# A minibinder along the strand edge and helical face of a DUF2726 protein

The surface covered by the binder had two adjoining parts: an exposed β-strand near the target's C-terminus, and a helical face with hydrophobic side chains bordered by arginines and lysines. The target was a DUF2726 domain-containing protein from Campylobacter upsaliensis, possibly a single domain of it, and the binder was a 69-residue minibinder. All structures and binding effects described here were computed, not measured.

Target sequence: MLNISTTIKSKNLMRRQELLIYKRLINCKKIQEKFFICPQVPIKAFIAEKEEKKEGSYSEVFNLYNQLYVDFLLISKKDACPFAVLEFKL

Starting binder: MKVIARFDKDTPILVFTLKASKKSSEEELDKLISKKLDKIIPILLKAALSKLKEYIYSKDGDEEIEFDD

Predicted complex (target, then binder):
């Protein structure tokens, strides 16, 4: 039996600057009371077509697809709905 | 600030972009991040207490926009 654990390794989820952002958010009591803070979320996990039309009329959404992931998704604790996205861009 | 999507109840997903120069030193990046978060956090909290009223976001959404409650 092959042990595939020797062919993979862990890596950091966040860049240093993203970790700084994360730390500020989780250390803010008011933010923690209202939001789940989710790093490195695939866009497919929280974006669906907005209208019955299936054409690319969502230019801001499609600009995010160039990254495939958002750096942070904030989910409202009140209703578990996506509320905001934070992006760090160099 | 950008609005990227709405769910069945027209709840917008807000986008906050912390844009930095690739030429910035790590210290400059840390200061920029802290400065932007000092502005973003109050906006997030204010938006959580009220609905977005008449916000319309442009495609050039590198700018920060305050909400009116």
């Amino acid at each position: 039996m092959l042990n595939i654990s020797t062919t993979i390794k862990s890596k950091n989820l966040m860049r240093r600057q993203e970790l700084l952002i994360y730390k500020r958010l989780i250390n803010c009591k008011k933010i923690q009371e209202k939001f789940f803070i989710c790093p490195q979320v695939p866009i497919k996990a929280f974006i669906a077509e907005k209208e019955e039309k299936k054409e690319g009329s969502y230019s801001e959404v499609f600009n995010l697809y160039n990254q495939l992931y958002v750096d942070f998704l904030l989910i409202s604790k009140k209703d578990a709905c996506p509320f905001a996205v934070l992006e760090f861009k160099l | 600030m950008k609005v990227i999507a709405r769910f069945d109840k027209d709840t917008p997903i807000l986008v906050f972009t912390l844009k930095a120069s690739k030429k910035s030193s790590e210290e400059e990046l840390d200061k920029l991040i802290s400065k932007k978060l000092d502005k973003i956090i109050p906006i997030l909290l204010k938006a959580a207490l009220s609905k977005l009223k008449e916000y319309i976001y442009s495609k050039d959404g590198d700018e920060e926009i305050e909400f009116d409650d």

In the starting model, the binder's second strand paired with the target backbone from Phe83 to Lys89. A loop then led into the binder's helix, which ran from target Arg16 past Ile21 and Arg24 to Ile31 and Lys34. In each round a script mutated the best binder so far, called the parent, and the variant was compared with it.

## The paired strand and its exit loop

Round 1 combined F16L and K19Y, and predicted affinity fell. Binder Phe16 had rested against target Ala84 and Leu86. Leucine kept the backbone hydrogen bonds to target Val85 and Glu87 but reached neither side chain, while Tyr19 made firmer contact with target Lys89. The missing ring was a plausible cause, though the pair could not be separated. The starting design remained the parent.

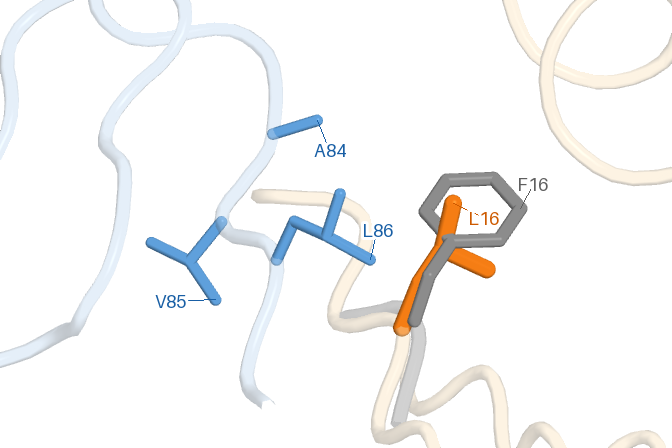
F16L beside target Ala84, Val85 and Leu86, with the old side chain gray, the new one orange and the target's residues blue. These views use one predicted model apiece and draw its polar contacts as dashes; only those that persist from model to model count as bonds in the text.

In round 2, R6D and L18W weakened the modelled interaction and were dropped. Binder position 6 had no steady target contact as either residue. Trp18 kept leucine's strand pairing and its contact with target Phe88, and added Leu90. However, binder Ala20 and Lys22 lost their contacts with those same residues, suggesting that the indole displaced the neighbouring loop.

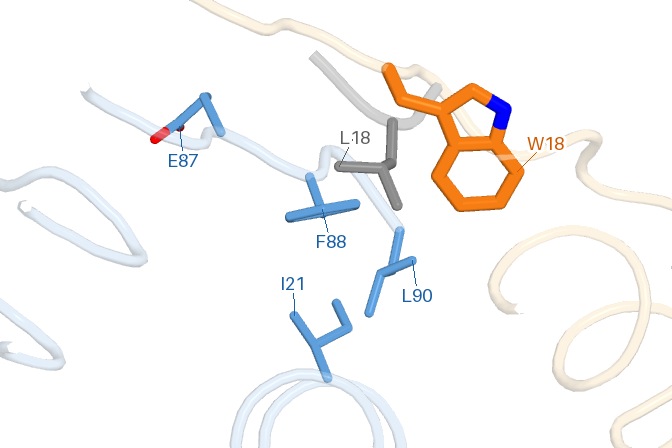
L18W with target Ile21, Glu87, Phe88 and Leu90.

Round 3 introduced A20G and S34N, for a predicted gain. In the loop, Gly20 gave up alanine's contact with target Phe88 but kept the backbone bond to Lys89. On the helix, Asn34 hydrogen-bonded to target Arg24 as serine had, now with backbone involvement as well. Glycine may have eased the turn out of the strand, or the longer amide may have suited the arginine better. Both mutations entered the new parent.

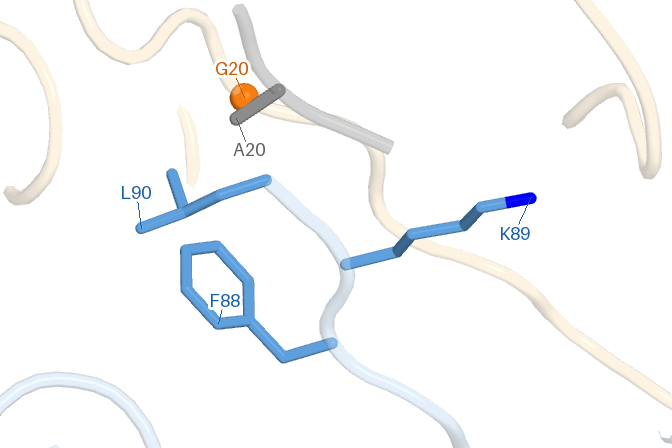
A20G near target Phe88, Lys89 and Leu90.

With L14Q and V15T in round 4, predicted affinity fell sharply, and the parent stood. Binder Leu14 had paired with target Phe83 and Val85 while its side chain covered Ala84. Glutamine retained only the Val85 pairing. Thr15 sat more firmly against target Val85 than valine had, but a polar residue at 14 probably loosened this end of the strand.

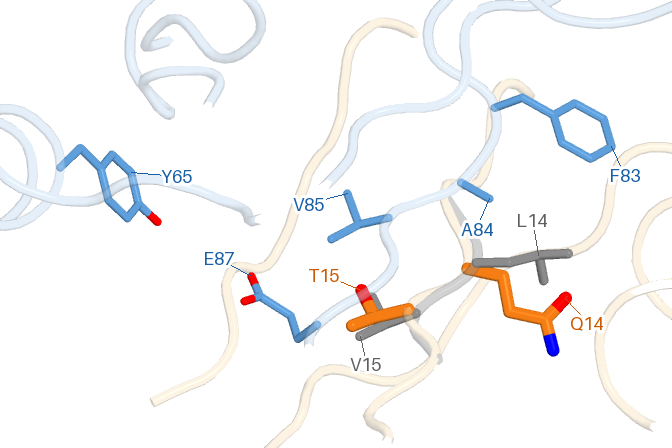
L14Q and V15T with target Tyr65, Phe83, Ala84, Val85 and Glu87.

Round 5 tried P12L and I13T, which brought a large predicted loss and were discarded. Binder position 12 only grazed target Phe83 before and after. Ile13, however, had nestled among target Phe46, Pro82 and Ala84, whereas threonine merely brushed the strand. Threonine is β-branched too, but smaller and polar, so it probably left this hydrophobic patch poorly covered.

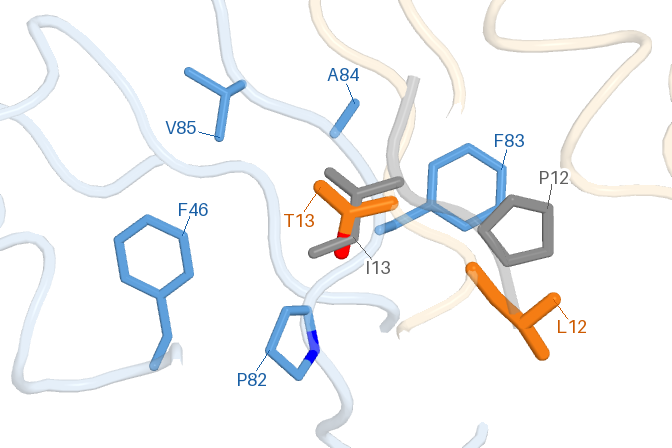
I13T and P12L with target Phe46, Pro82, Phe83, Ala84 and Val85.

## The helix and the first strand

Round 6 paired F7V with I41E, and the modelled interaction got weaker. On the binder's first strand, valine lost the contact Phe7 had made with target Ile47. On the helix, Glu41 still touched target Ile31 and formed a salt bridge with Arg24, but binder Leu44 lost its own Ile31 contact. The ion pair may not have repaid the cost of placing a charge beside hydrophobic residues. Neither mutation was kept.

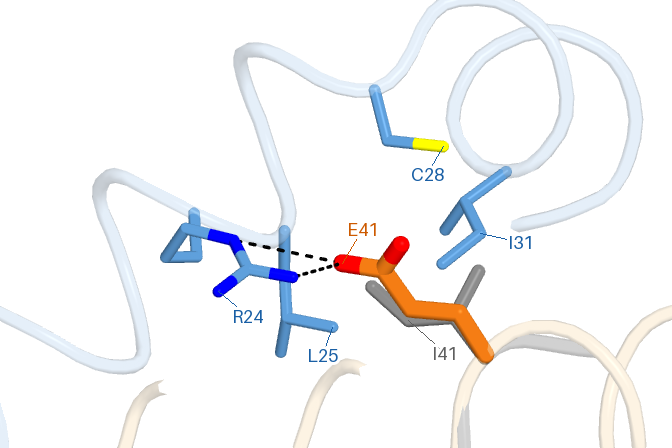
I41E among target Arg24, Leu25, Cys28 and Ile31.

F7W and A48K, in round 7, left predicted affinity about level, so the parent stayed. Trp7 left target Ile47 and only skimmed target Lys53. Binder Ala48 had been marginally in touch with target Lys34, Phe35 and Phe83, and lysine found no steady partner. Binder Leu44 picked up contacts with target Lys34 and Phe35, perhaps in compensation, but neither mutated position looked essential.

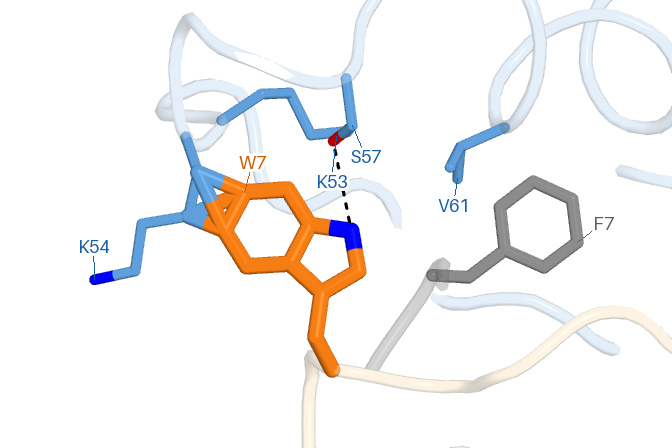
F7W with target Lys53, Lys54, Ser57 and Val61, the old binder laid onto the new pose.

In round 8, E26Y and L44F made the modelled interaction much weaker and were set aside. Tyr26, early in the helix, still lay against target Arg16 but could not form glutamate's salt bridge. Binder Leu44 had fitted between target Ile31, Leu74 and Phe83, and phenylalanine exchanged the Phe83 contact for Ala84. A rigid ring may have been the wrong shape for this recess, although the tyrosine could also have contributed.

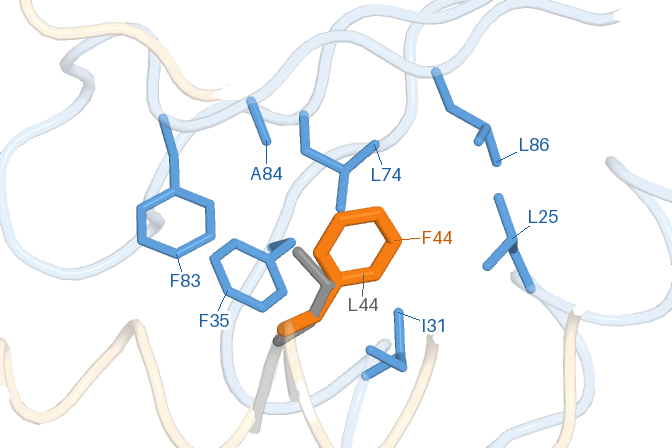
L44F surrounded by target Leu25, Ile31, Phe35, Leu74, Phe83, Ala84 and Leu86.

## Side chains along the strand edge

Round 9, with L14S and V15I, gave a large predicted loss, leaving the parent in place. Binder Ser14 preserved the backbone pairing with target Phe83 and Val85 but no longer covered Ala84, while Ile15 made closer contact with Val85. Together with round 4, this suggested that backbone bonds alone were insufficient at position 14.

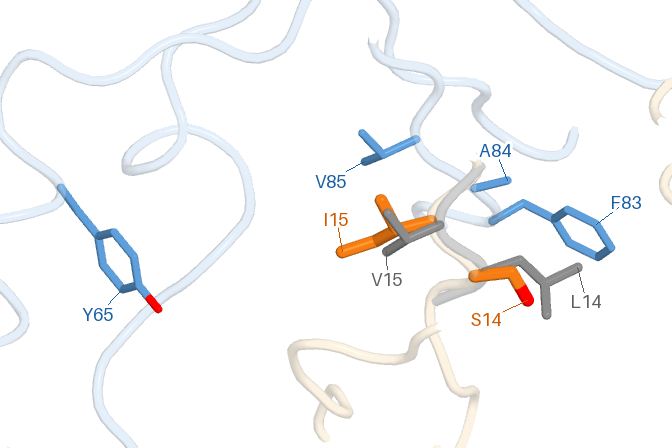
L14S and V15I with target Tyr65, Phe83, Ala84 and Val85.

Predicted affinity dropped steeply in round 10, which combined F16L with G20S, and neither was retained. As in round 1, binder Leu16 stayed paired but lost the ring's contact with target Leu86. Ser20 kept the backbone bond to target Lys89 and reached Leu90, which binder Lys22 no longer touched. The repeated loss pointed to a role for Phe16, and a side chain at 20 may have added strain.

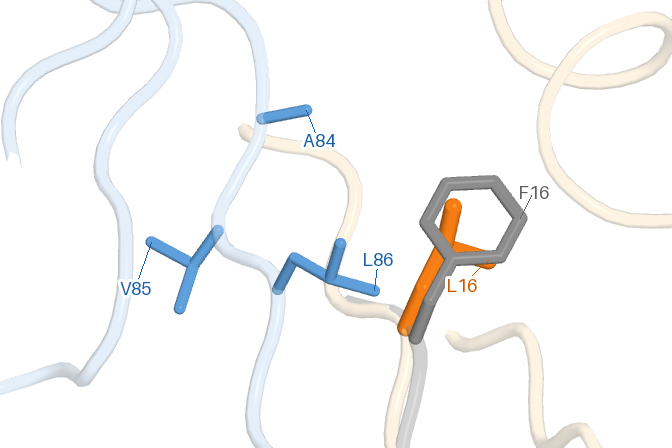
F16L next to target Ala84, Val85 and Leu86.

Round 11 brought L14F and K19R, with no appreciable change in the modelled interaction, and the parent was kept. Binder Phe14 held the strand pairing, covered target Ala84 as leucine had, and also met the Phe83 side chain. Arg19 leaned more fully on target Lys89 than lysine had. Position 14 thus appeared to accept a different large hydrophobe.

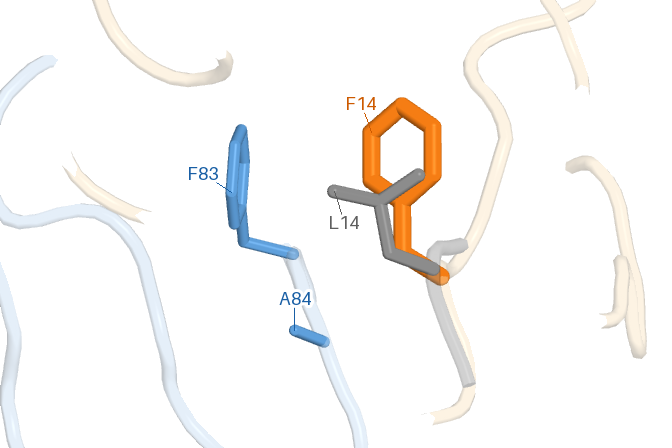
L14F against target Phe83 and Ala84.

## The helical face and the strand's flanks

In round 12, E26K and L37M were neutral for predicted affinity and were not adopted. Binder Lys26 lost the salt bridge and hardly reached target Arg16, as like charges would suggest. Met37 kept leucine's contacts with target Ile21 and Arg24 and extended to Leu25 and Leu86, though binder Ile33 lost Ile21. Either the effects cancelled or the salt bridge was worth little.

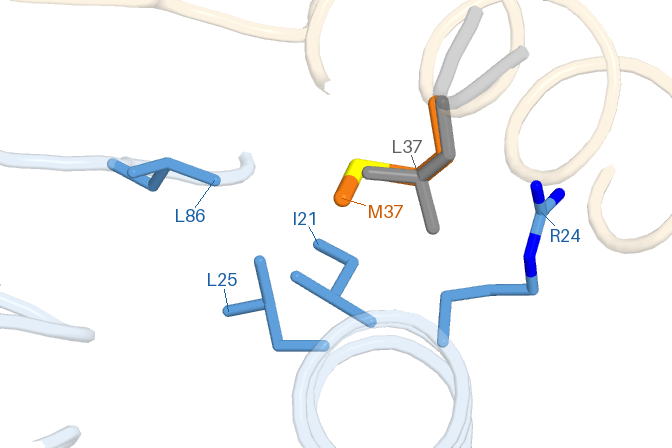
L37M with target Ile21, Arg24, Leu25 and Leu86.

I13K and L45K, in round 13, caused a large predicted loss and were rejected. The complex could not be modelled reliably, so the new contacts were unknown. In the parent, binder Ile13 covered target Phe46, Pro82 and Ala84, and Leu45 lay against target Lys30, Ile31 and Lys34. One lysine would presumably have faced a hydrophobic patch, and the other a site already positively charged.

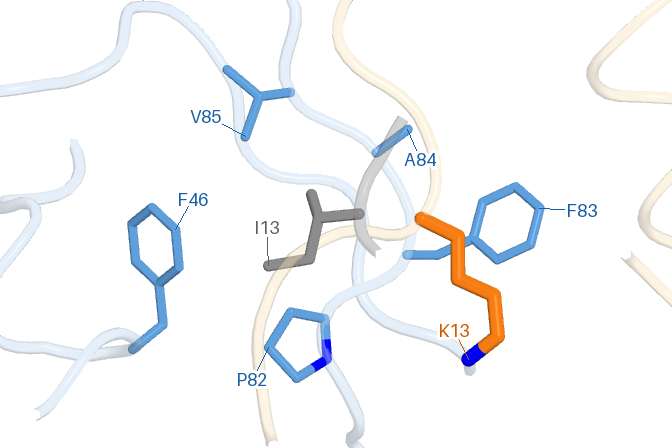
I13K with target Phe46, Pro82, Phe83, Ala84 and Val85.

Round 14 tested L14P and V15T; predicted affinity fell, and the parent carried on. Proline has no amide hydrogen to donate, and binder Pro14 lost both the backbone bond to target Phe83 and the Ala84 contact. Thr15 touched target Val85 and Glu87. Binder Phe16 now reached Ala84, which may explain why the loss was milder than with glutamine or serine.

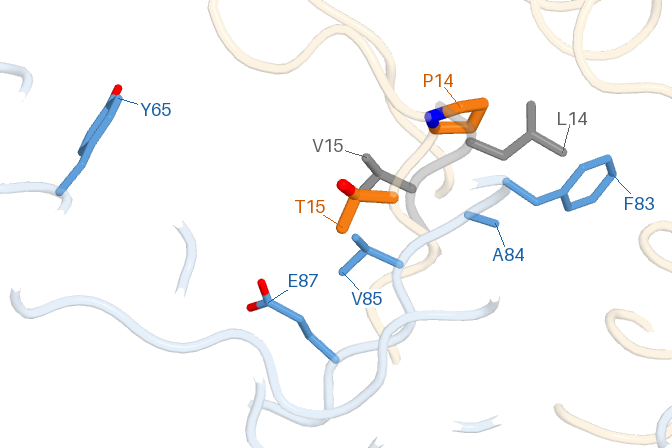
L14P and V15T with target Tyr65, Phe83, Ala84, Val85 and Glu87.

A weaker modelled interaction followed F7Y and G20A in round 15, so both were dropped. Binder Tyr7 lost target Ile47, though tryptophan had done so without a net penalty. Ala20 touched target Phe88 and Leu90, while binder Leu29 lost Leu90. Alanine and serine had now each accompanied a loss, consistent with a preference for glycine at 20, although neither was tried alone.

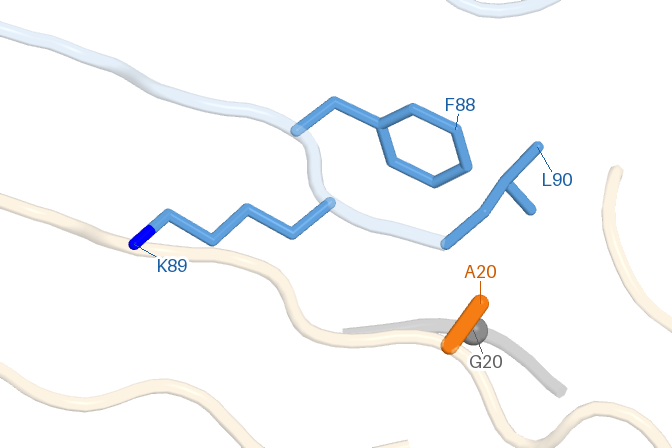
G20A near target Phe88, Lys89 and Leu90.

## The ends of the helix and their neighbours

Round 16 combined P12E with E26S, and predicted affinity rose. Binder Glu12 stayed peripheral, just brushing target Pro82 and Phe83. Ser26 touched target Arg16 without the salt bridge. The new contacts appeared elsewhere: binder Asp10 formed a salt bridge with target Lys50, Asp8 met target Val61, and Thr11 replaced Phe7 against target Ile47. Removing the proline may have let the preceding loop settle differently. The pair was carried forward as the new parent.

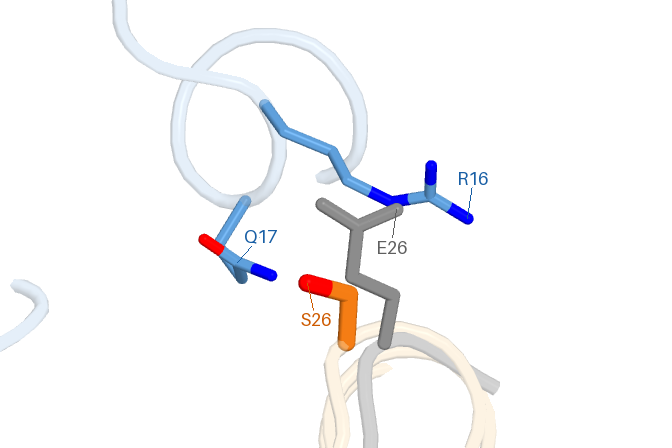
E26S beside target Arg16 and Gln17.

In round 17, L18D and L44M produced a steep fall in predicted affinity and were discarded. No dependable binding arrangement emerged. Binder Leu18 had paired with target Glu87 and Lys89, and Leu44 had touched target Ile31 and Leu74. Aspartate is a poor strand former and would have sat near hydrophobic Phe88, making it the likelier culprit, but methionine was not cleared.

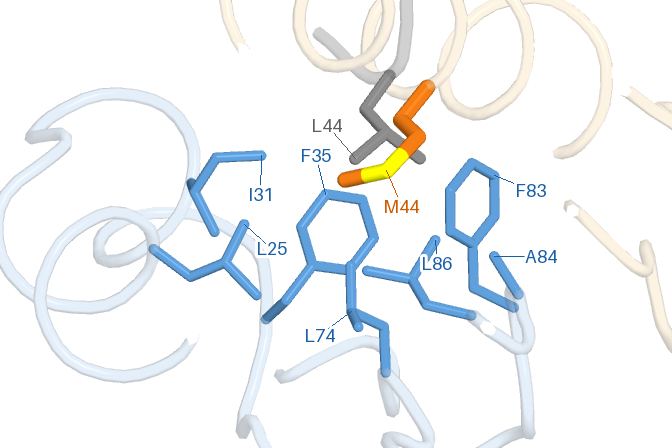
L44M with target Leu25, Ile31, Phe35, Leu74, Phe83, Ala84 and Leu86.

Round 18 made L29I and D68P, for a predicted loss that left the parent unchanged. Binder position 68 had no steady target contact either way. Leu29 had bridged target Gln17, Phe88 and Leu90, whereas isoleucine kept only Phe88. Moving the branch closer to the backbone probably cost the reach needed to span the target's helix and strand.

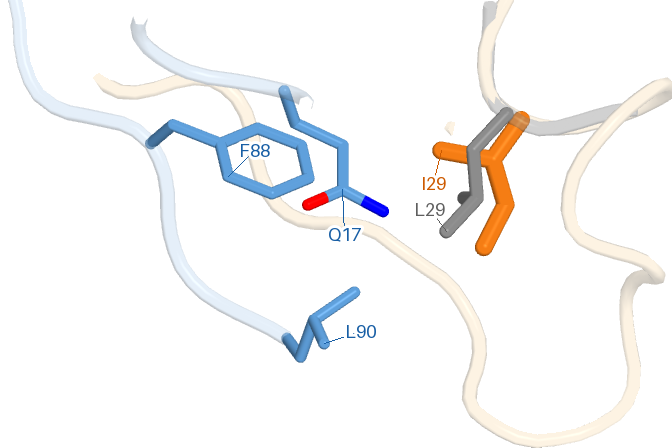
L29I with target Gln17, Phe88 and Leu90.

With I33T and A48D in round 19, the modelled interaction was essentially unchanged, and the parent stayed. Binder Thr33 kept isoleucine's contacts with target Leu20 and Ile21, lost Phe88, and hydrogen-bonded to Gln17. Asp48 gave up alanine's contacts with target Lys34 and Phe83. New hydrogen bonds from binder Ser26 and Asp30 to target Gln17 may have offset the lost packing.

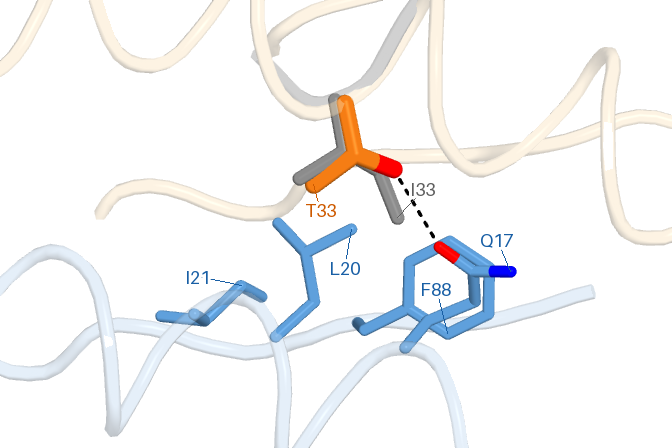
I33T with target Gln17, Leu20, Ile21 and Phe88.

## The whole interface

The best design was the round 16 variant, carrying P12E, A20G, E26S and S34N. Its interface was modelled with confidence, and its predicted binding was much stronger than that of the starting design.

Final binder: MKVIARFDKDTEILVFTLKGSKKSSSEELDKLINKKLDKIIPILLKAALSKLKEYIYSKDGDEEIEFDD

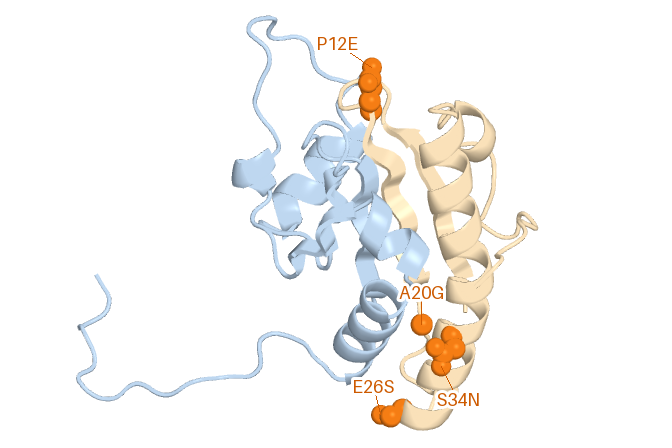
The final complex, with the target pale blue, the binder pale orange and the side chains that differ from the start as orange spheres.

Because mutations came in pairs, preferences at single positions remained inferences. The predictions favored a binder strand paired with target Phe83 to Lys89 and lined with hydrophobes: isoleucine at 13 against target Phe46 and Pro82, leucine or phenylalanine at 14 over Ala84, phenylalanine at 16 against Leu86, and leucine at 18, followed by glycine at 20.

On the binder's helix, they favored leucine at 29, 44 and 45, isoleucine at 41, and leucine or methionine at 37. Polar residues suited the rim, with Asp30 by target Arg16, Asn34 and Asp38 by target Arg24, and Asp10 by target Lys50. The salt bridge from binder position 26 was dispensable, 33 tolerated threonine, and 48 tolerated either charge.

The predictions argued against polar or charged residues at binder positions 13, 14, 18, 41 and 45, proline at 14, and bulky rings at 18 or 44, even where these added a contact.